# Mutations in a nanobody directed at a Burkholderiaceae protein

Target, a carboxypeptidase regulatory-like domain-containing protein (possibly one domain of it): MRLKTVRYSTATALVATLVLTVSGHAFAQSPGLPPVETQGDISFVSGGIGHDEAEALRHDESQWPLSMGFFGPTADYLADVHVRIADSKGNEVMHADSRGPYMLVKLPPGSYTVYARYRTDEQHRAVNVAGNGHERVSFRFNVQ

Starting nanobody: EVQLVESGGGLVQAGGSLRLSCVASGITISTDPMAWYRQPPGNERDWVATILGDFTYYADSVKGRFTVSRDNAKNTLYLQMNSLEPEDTATYYCWDIWRQIWGQGTLVTVSS

Computed backbone of the complex, before any changes:
Amino acid sequence: MRLKTVRYSTATALVATLVLTVSGHAFAQSPGLPPVETQGDISFVSGGIGHDEAEALRHDESQWPLSMGFFGPTADYLADVHVRIADSKGNEVMHADSRGPYMLVKLPPGSYTVYARYRTDEQHRAVNVAGNGHERVSFRFNVQ
Amino acid sequence: EVQLVESGGGLVQAGGSLRLSCVASGITISTDPMAWYRQPPGNERDWVATILGDFTYYADSVKGRFTVSRDNAKNTLYLQMNSLEPEDTATYYCWDIWRQIWGQGTLVTVSS
């Protein structure tokens, strides 16, 4: 019996994950930007494997409170970096795997710690997100 | 119009020193991770050095001889090269890692 369940699931999943719009002060997203994802109140996007995707991420970067870059020992570009962000109380507010050398995150103003792990190399950085500011953090991982 | 322009290359005898400059225009590089690469004649580009915030990193072949630095007031990246060897002969390029922009290159020739 192919009934309502299949259609119901498909429609719900697509609406939740593709587009974030900000009412009142809407920002246009560049063509070629990867899909924006959400976890609770946190929105993020990651990518930059292809030229057009990387250009879109760099073009939109200043519209995001936090941007991160992930690089290897010879300034090569990495993906599959395991990112975790904790608030000032130590509560985890986001975790995601990077999909390329860039990750952009929209999160409320405040103090955070970003944990980033590539294979066996884990690092952290303290970041301060201002209400109308932009913070950039670069990570270099010394692993194969 | 965004450009990275290297200068300071030339002919130098083994044991000598050179300082390369990479001047950025159309962008500000003060917060960008930056690197130096070199391409020996007939070979691929090889990584030389990276500057990322307050951290610097070097290829084993240049550790202790080369120093990467920047002057944010001049929007300029530097590579100080000491104790030069003939194997250091290459075209040297600066690379803005974040923006994915290459400079045009400057030739260094080290003669014995």
């Amino acid at each position: 019996m192919r009934l309502k369940t299949v259609r119901y699931s498909t429609a719900t999943a697509l609406v939740a994950t593709l587009v974030l719009t900000v009412s009142g002060h809407a920002f246009a997203q560049s063509p070629g930007l990867p899909p924006v994802e959400t976890q609770g109140d946190i929105s993020f996007v990651s990518g930059g494997i292809g030229h057009d995707e990387a250009e879109a991420l760099r073009h939109d970067e200043s519209q995001w409170p936090l941007s991160m870059g992930f690089f290897g020992p010879t300034a090569d570009y990495l993906a599959d970096v395991h990112v975790r962000i904790a608030d000032s109380k130590g509560n985890e507010v986001m975790h995601a795997d990077s999909r390329g050398p860039y990750m952009l995150v929209k999160l409320p103003p405040g103090s955070y710690t970003v944990y980033a792990r590539y294979r066996t190399d884990e690092q952290h950085r303290a970041v301060n997100v201002a209400g109308n500011g932009h913070e950039r953090v670069s990570f270099r991982f010394n692993v194969q | 119009e965004v450009q990275l322009v290297e200068s300071g290359g030339g002919l130098v005898q083994a044991g000598g020193s050179l300082r390369l400059s990479c001047v950025a225009s159309g962008i500000t590089i003060s917060t960008d991770p930056m690197a130096w690469y070199r391409q020996p004649p007939g070979n691929e580009r090889d990584w030389v050095a990276t500057i990322l915030g307050d951290f610097t990193y070097y290829a084993d072949s240049v550790k202790g001889r080369f120093t990467v630095s920047r002057d944010n007031a001049k929007n300029t990246l530097y590579l100080q090269m000491n104790s030069l060897e003939p194997e250091d002969t290459a075209t040297y390029y600066c690379w803005d890692i974040w923006r994915q922009i290459w400079g045009q290159g400057t030739l260094v020739t080290v003669s014995s």

The site spanned target strand residues including Phe71, Tyr102, Arg136 and Arg140, a loop carrying Thr74, Ala75 and Tyr77, and a neighbouring helix. All structures, and all gains or losses in binding, were computed rather than measured.

Each variant was made from, and compared with, the best design so far, termed the incumbent. Mutations were always in the binder. Numbering runs sequentially along each chain and follows no antibody scheme.

## Pro33 to Glu, Thr50 to Arg, Leu52 to Ile

Pro33 in CDR1 rested on target Phe71. In CDR2, Thr50 grazed target Ala75, and Leu52 lay against target Ser138 and Arg140. Compared with the starting design, these mutations produced far looser predicted binding. No reliable pose emerged. Placing charges beside nonpolar target residues may have been costly.

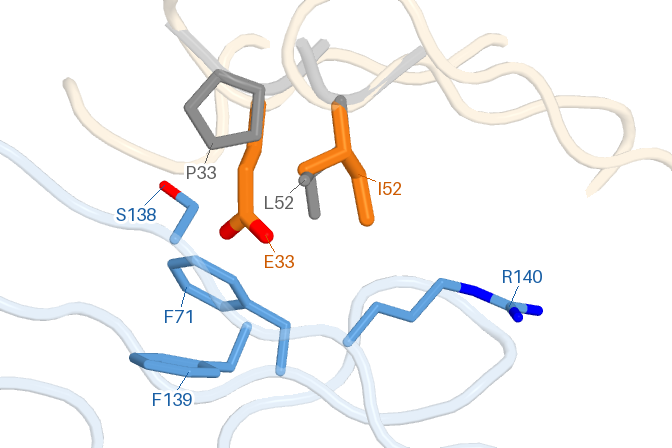
Leu52 to Ile and Pro33 to Glu near target Phe71, Ser138 and Arg140, with old side chains gray, new ones orange and target residues blue. Dashes in these pictures mark polar contacts in a single prediction; a bond that most other predictions lack is treated as absent in the text.

## Thr28 to Asp, Leu52 to Ile, Gln100 to Gly

Thr28 in CDR1 had no stable partner, and Leu52 met target Ser138 and Arg140. Gln100 in CDR3 lay on target Tyr77 and hydrogen-bonded to target Tyr102. In the prediction, the mutations strongly favored complex formation, and this variant became the incumbent.

Asp28 stayed free, Ile52 contacted target Arg140, and Gly100 brushed target Arg58 and Tyr77. Binder Trp98 gained a backbone hydrogen bond to target Arg58. Removing the side chain at 100 may have let CDR3 settle against the helix, although no mutation was isolated.

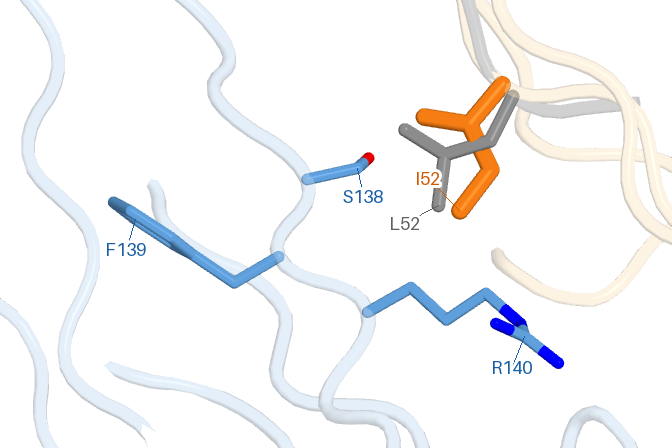
Leu52 to Ile beside target Ser138, Phe139 and Arg140.

## Thr31 to Asp, Thr56 to Ile, Tyr57 to Trp

Thr31 skimmed target Arg136, Thr56 made no lasting contact, and Tyr57 leaned on target Arg140. The binder carrying these mutations outperformed the incumbent in predicted binding and replaced it.

The new residues kept the same contacts, while binder Ile52 shifted from target Arg140 to Ser138. A broader aromatic face against one arginine and a negative charge near another were both plausible contributors.

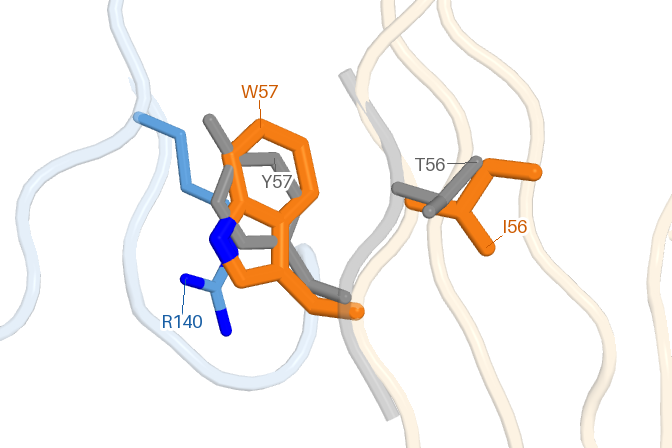
Tyr57 to Trp and Thr56 to Ile, with target Arg140.

## Pro33 to Gly, Arg99 to Tyr, Gly100 to Asp

Pro33 contacted target Phe71, and Gly100 lightly touched target Arg58 and Tyr77. Arg99 made a backbone hydrogen bond to target Arg58 but sat near the like-charged target Arg136. With these mutations, the modelled interaction was severely undermined. No dependable pose remained. Any relief of repulsion was perhaps outweighed by a loosened CDR1 or a crowded CDR3.

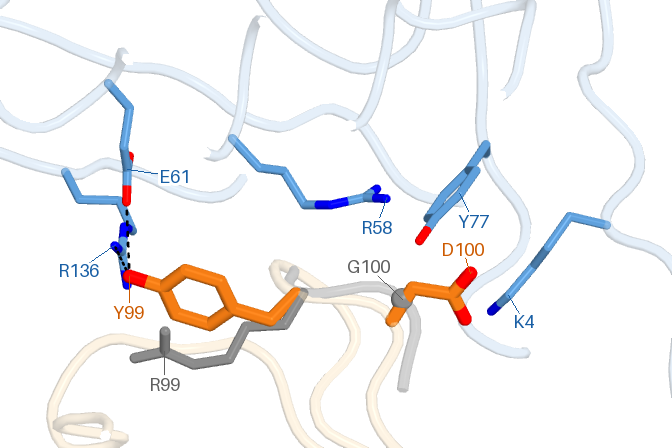
Arg99 to Tyr and Gly100 to Asp, with target Arg58, Tyr77 and Arg136.

## Ile52 to Val, Trp98 to Met, Gly100 to Gln

Ile52 met target Ser138, and Gly100 skimmed target Arg58 and Tyr77. Trp98 nestled among target Glu61, Ser67, Met68, Gly69, Phe71, Tyr102 and Arg136, hydrogen-bonding to Glu61 and, through backbone, to Arg58 and Tyr102. This variant was predicted to bind far less avidly than the incumbent.

The pose changed, putting Val52 on target Ala126 and Met98 on target Tyr115, with Gln100 unengaged. Loss of the indole ring may have released the original site.

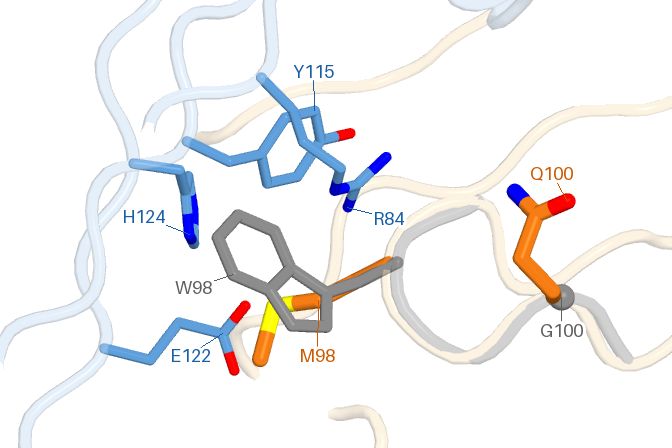
Trp98 to Met and Gly100 to Gln, with target Arg84, Tyr115, Glu122 and His124.

## Pro33 to Leu, Ile97 to Arg, Gly100 to His

Pro33 and Ile97 shared target Phe71, while Gly100 bordered target Arg58 and Tyr77. Ile97 also contacted target Ala75 and made a backbone hydrogen bond to Tyr77. Carrying these mutations, the binder was expected to attach much less firmly. Its position was unresolved. All the replacements were larger, and arginine probably suited the nonpolar patch poorly.

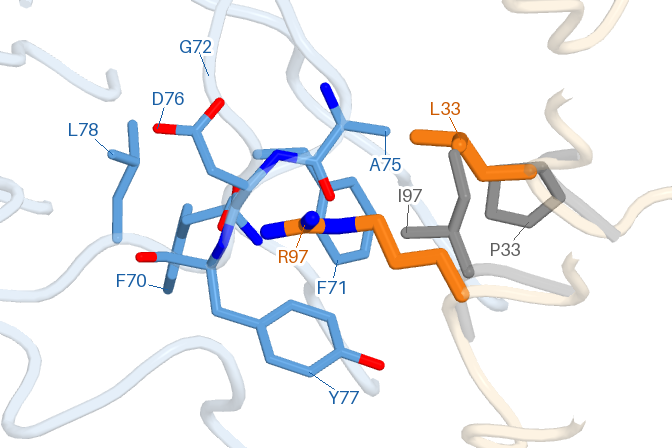
Ile97 to Arg and Pro33 to Leu near target Phe71, Ala75 and Tyr77.

## Ala35 to Leu, Trp95 to Thr, Gly100 to Leu

Ala35 grazed target Ala75, Trp95 lay against target Tyr77, and Gly100 brushed target Arg58 and Tyr77. The mutations produced much looser predicted binding than the incumbent's, with no credible pose. Removing an aromatic partner of target Tyr77 and enlarging the smallest residues could each have spoiled the fit.

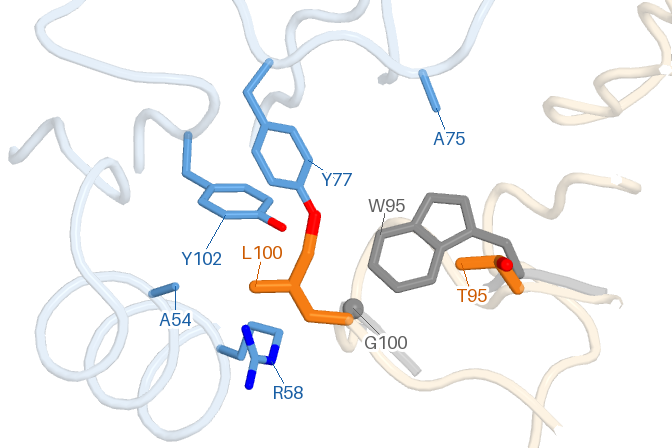
Gly100 to Leu and Trp95 to Thr, with target Arg58, Ala75 and Tyr77.

## Pro33 to Phe

Pro33 sat against target Phe71. This single mutation strongly disfavored complex formation in the model, and no convincing pose was found. Although aromatic rings can stack, this position seemed to need proline's particular shape or its restraint on the backbone.

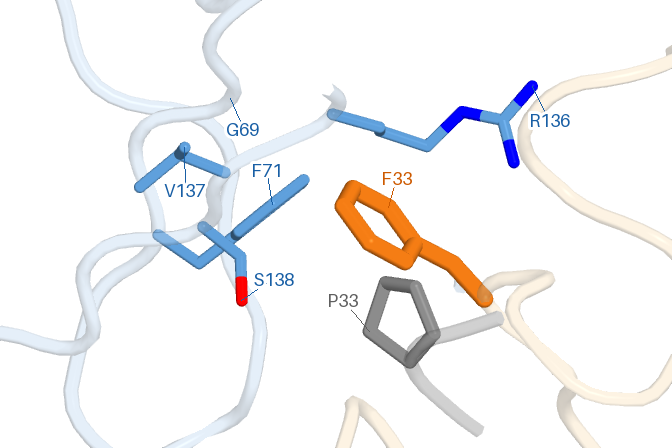
Pro33 to Phe near target Gly69, Phe71 and Arg136.

## Asp32 to Arg, Ile52 to Thr, Ile97 to Leu

Asp32 formed a salt bridge with target Arg136, Ile52 contacted target Ser138, and Ile97 engaged target Phe71, Ala75 and Tyr77. This binder greatly underperformed the incumbent in predicted binding and could not be placed reliably. Turning a salt bridge into a pair of positive charges was a likely, but unisolated, cause.

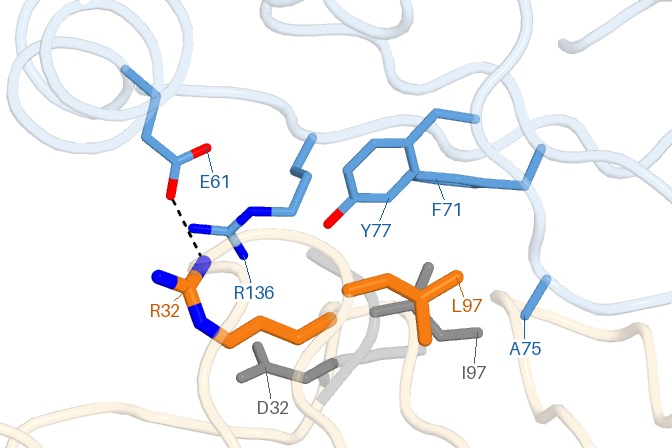
Ile97 to Leu and Asp32 to Arg, with target Phe71, Ala75 and Arg136.

## Pro33 to Gly, Ala35 to Val, Arg99 to Asn

Pro33 met target Phe71, and Ala35 skimmed target Ala75. Arg99 made its backbone hydrogen bond to target Arg58 and lay near target Arg136. The computed interaction was badly weakened by these mutations, leaving no trustworthy pose. Losing the proline may have sufficed, so little could be learned about Val35 or Asn99.

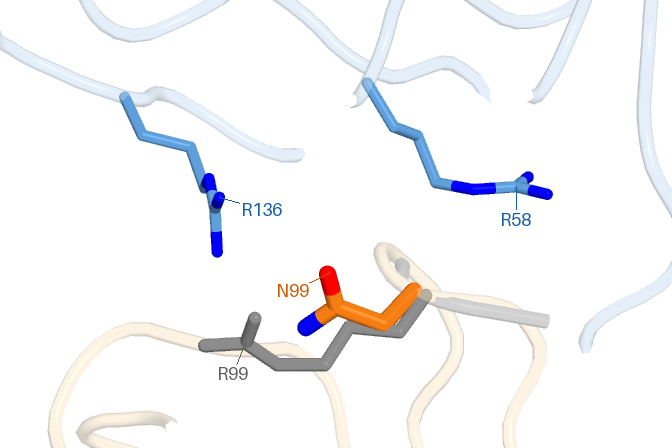
Arg99 to Asn, with target Arg58 and Arg136.

## Phe55 to Ser, Trp57 to Thr, Gly100 to Asp

Phe55 had no steady partner, Trp57 lay on target Arg140, and Gly100 grazed target Arg58 and Tyr77. The variant was predicted to bind much less avidly than the incumbent.

Thr57 and binder Ile52 contacted target Arg140, which Ser55 brushed. Asp100 reached target Lys4, and binder Trp95 added target Ala75. However, binder Trp98 and Arg99 lost their backbone hydrogen bonds to target Arg58, suggesting that a side chain at 100 held CDR3 away from the helix.

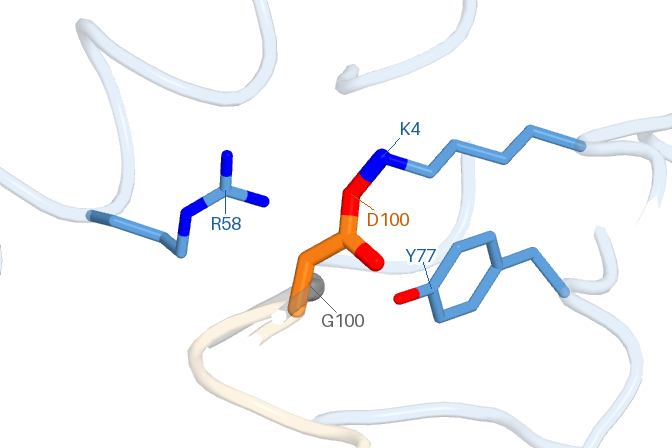
Gly100 to Asp, with target Lys4, Arg58 and Tyr77.

## Gly53 to Asp

Gly53 in CDR2 made no stable contact with the target. Carrying Asp53, the binder was predicted to attach more firmly, and it became the incumbent. The aspartate also lacked a partner, so contacts did not explain the gain. Longer-range attraction to the site's arginines or a steadier loop were possibilities.

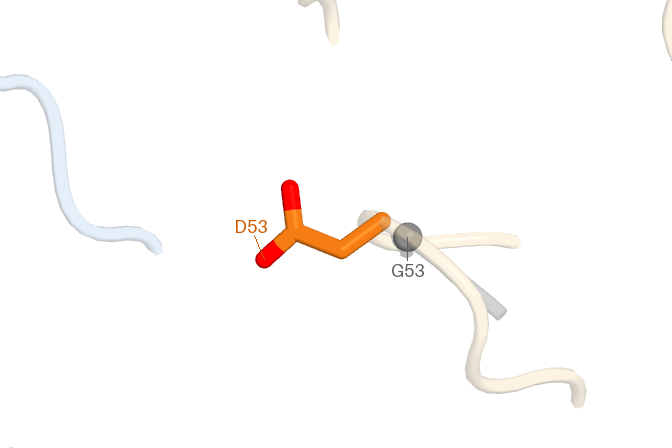
Gly53 to Asp, with no target residue close enough to be drawn.

## Asp31 to Arg, Trp57 to Tyr, Gly100 to Gln

Asp31 skimmed target Arg136, Trp57 rested on target Arg140, and Gly100 bordered target Arg58 and Tyr77. Relative to the incumbent, the mutations gave far looser modelled binding.

Arg31 brought like charge near target Arg136, while Tyr57 and binder Ile52 contacted target Arg140. Gln100 pressed against target Arg58 and Tyr77, and the backbone hydrogen bonds from binder Trp98 and Arg99 to that arginine again disappeared. Repulsion and crowding may both have contributed.

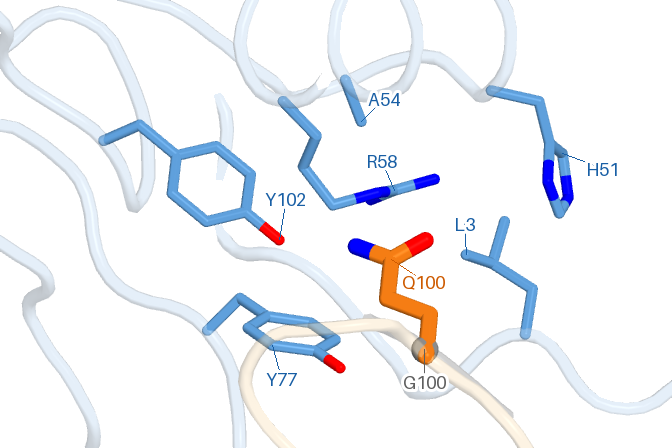
Gly100 to Gln among target residues including Arg58, Tyr77 and Tyr102.

## Pro33 to Ala

Pro33 contacted target Phe71. Substituting alanine was computed to disfavor complex formation strongly. Ala33 still reached target Phe71, and binder Arg99 came near the like-charged target Arg136. Keeping the contact was thus insufficient, which pointed to the proline ring's fit or rigidity rather than nonpolar character alone.

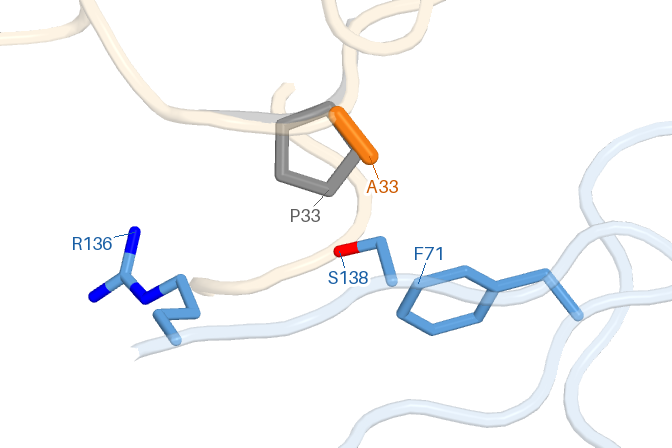
Pro33 to Ala, with target Phe71, Arg136 and Ser138.

## Ile97 to Leu

Ile97 lay on target Phe71 and Ala75, with a backbone hydrogen bond to target Tyr77. The binder carrying leucine fell short of the incumbent in predicted binding.

Leu97 kept all these contacts. Binder Tyr37 added target Ala75, binder Ile52 added target Arg140, and binder Arg99 approached target Arg136. The contacts did not clearly explain the loss, though isoleucine's branching may have fitted the patch better.

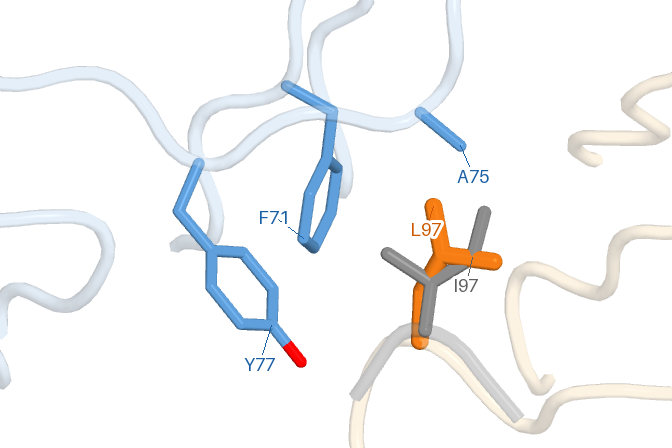
Ile97 to Leu against target Phe71, Ala75 and Tyr77.

## Trp98 to Met

Trp98 filled the space between the target's strands and helix and hydrogen-bonded to target Arg58, Glu61 and Tyr102. With methionine there, the predicted interaction was severely undermined, and no reliable pose resulted. A flexible thioether presumably could replace neither the indole's broad surface nor its hydrogen-bond donor.

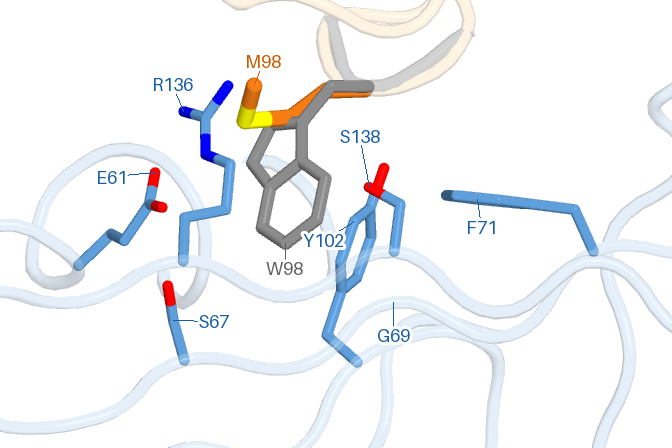
Trp98 to Met, with target Glu61, Gly69, Phe71, Tyr102 and Arg136.

## Trp57 to Asp, Ile97 to Val, Trp98 to Met

Trp57 met target Arg140, Ile97 engaged target Phe71, Ala75 and Tyr77, and Trp98 bridged the target's strands and helix. This variant was expected to bind far less avidly than the incumbent.

Asp57 formed a salt bridge with target Arg140 and touched target Pro73. Val97 kept the isoleucine's contacts, and binder Thr50 gained hydrogen bonds to the backbone of target Pro73 and Ala75. Met98 retained the strand contacts but lost target Glu61 and Arg58. Binder Arg99 also lost target Arg58, and Ile52 left target Ser138. The new polar contacts apparently could not offset these losses.

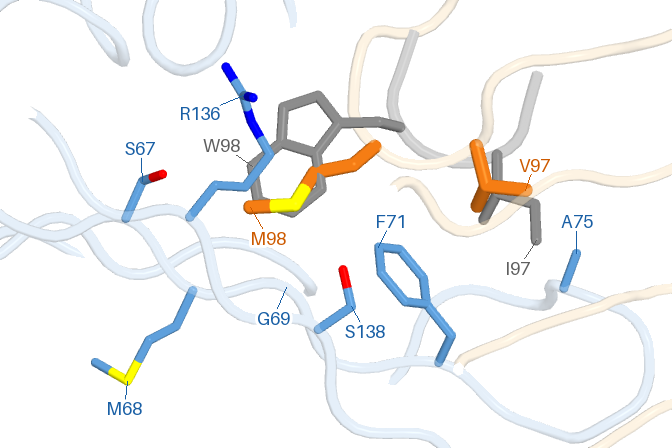
Trp98 to Met and Ile97 to Val, with target Ser67, Gly69, Phe71 and Ala75.

## Ile97 to Pro, Trp98 to Ile, Arg99 to Glu

These CDR3 residues made backbone hydrogen bonds to target Tyr77, Tyr102 and Arg58, and Ile97 and Trp98 both contacted target Phe71. Carrying the mutations, the binder was predicted to attach far less firmly, and its pose was undetermined. Proline lacks a backbone NH and isoleucine is much smaller than tryptophan, which probably masked any effect of Glu99.

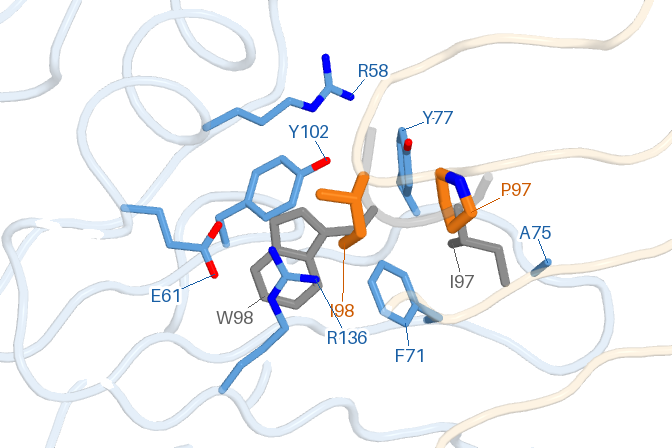
Trp98 to Ile and Ile97 to Pro, with target Glu61, Phe71, Tyr77 and Tyr102.

## The best design and the target's preferences

The best design was the Gly53 to Asp variant, which also carried Asp28, Asp31, Ile52, Ile56, Trp57 and Gly100. Its interface was modelled with confidence, and its predicted binding was far stronger than that of the start.

Final nanobody: EVQLVESGGGLVQAGGSLRLSCVASGIDISDDPMAWYRQPPGNERDWVATIIDDFIWYADSVKGRFTVSRDNAKNTLYLQMNSLEPEDTATYYCWDIWRGIWGQGTLVTVSS

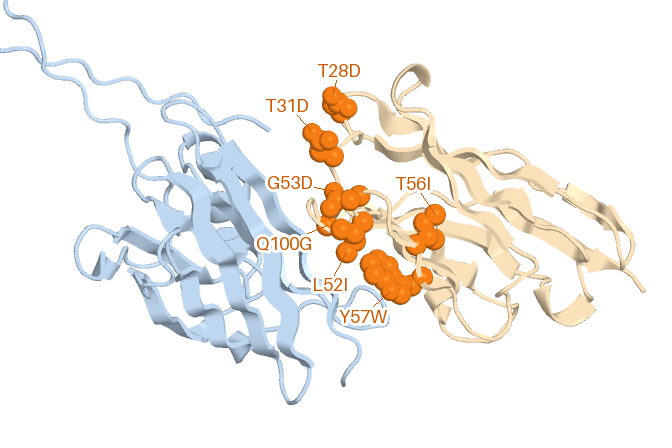
The final complex, with the target pale blue, the binder pale orange and side chains that differ from the start as orange spheres.

The predictions favored a large aromatic hydrogen-bond donor, binder Trp98, between the target's strands and Glu61, with binder Pro33 and Ile97 against target Phe71. Single mutations supported each of these choices. Binder Trp95, Tyr37 and Trp47 held the target loop at Tyr77 and Thr74, although their individual contributions were not tested.

Asp53 helped on its own, without a direct contact. Combined mutations suggested a preference for glycine at binder position 100, allowing backbone hydrogen bonds to target Arg58, for acidic residues near target Arg136, and for an aromatic face on target Arg140. The predictions argued against replacing Pro33 or Trp98 and, less directly, against adding bulk at position 100 or positive charge near target Arg136.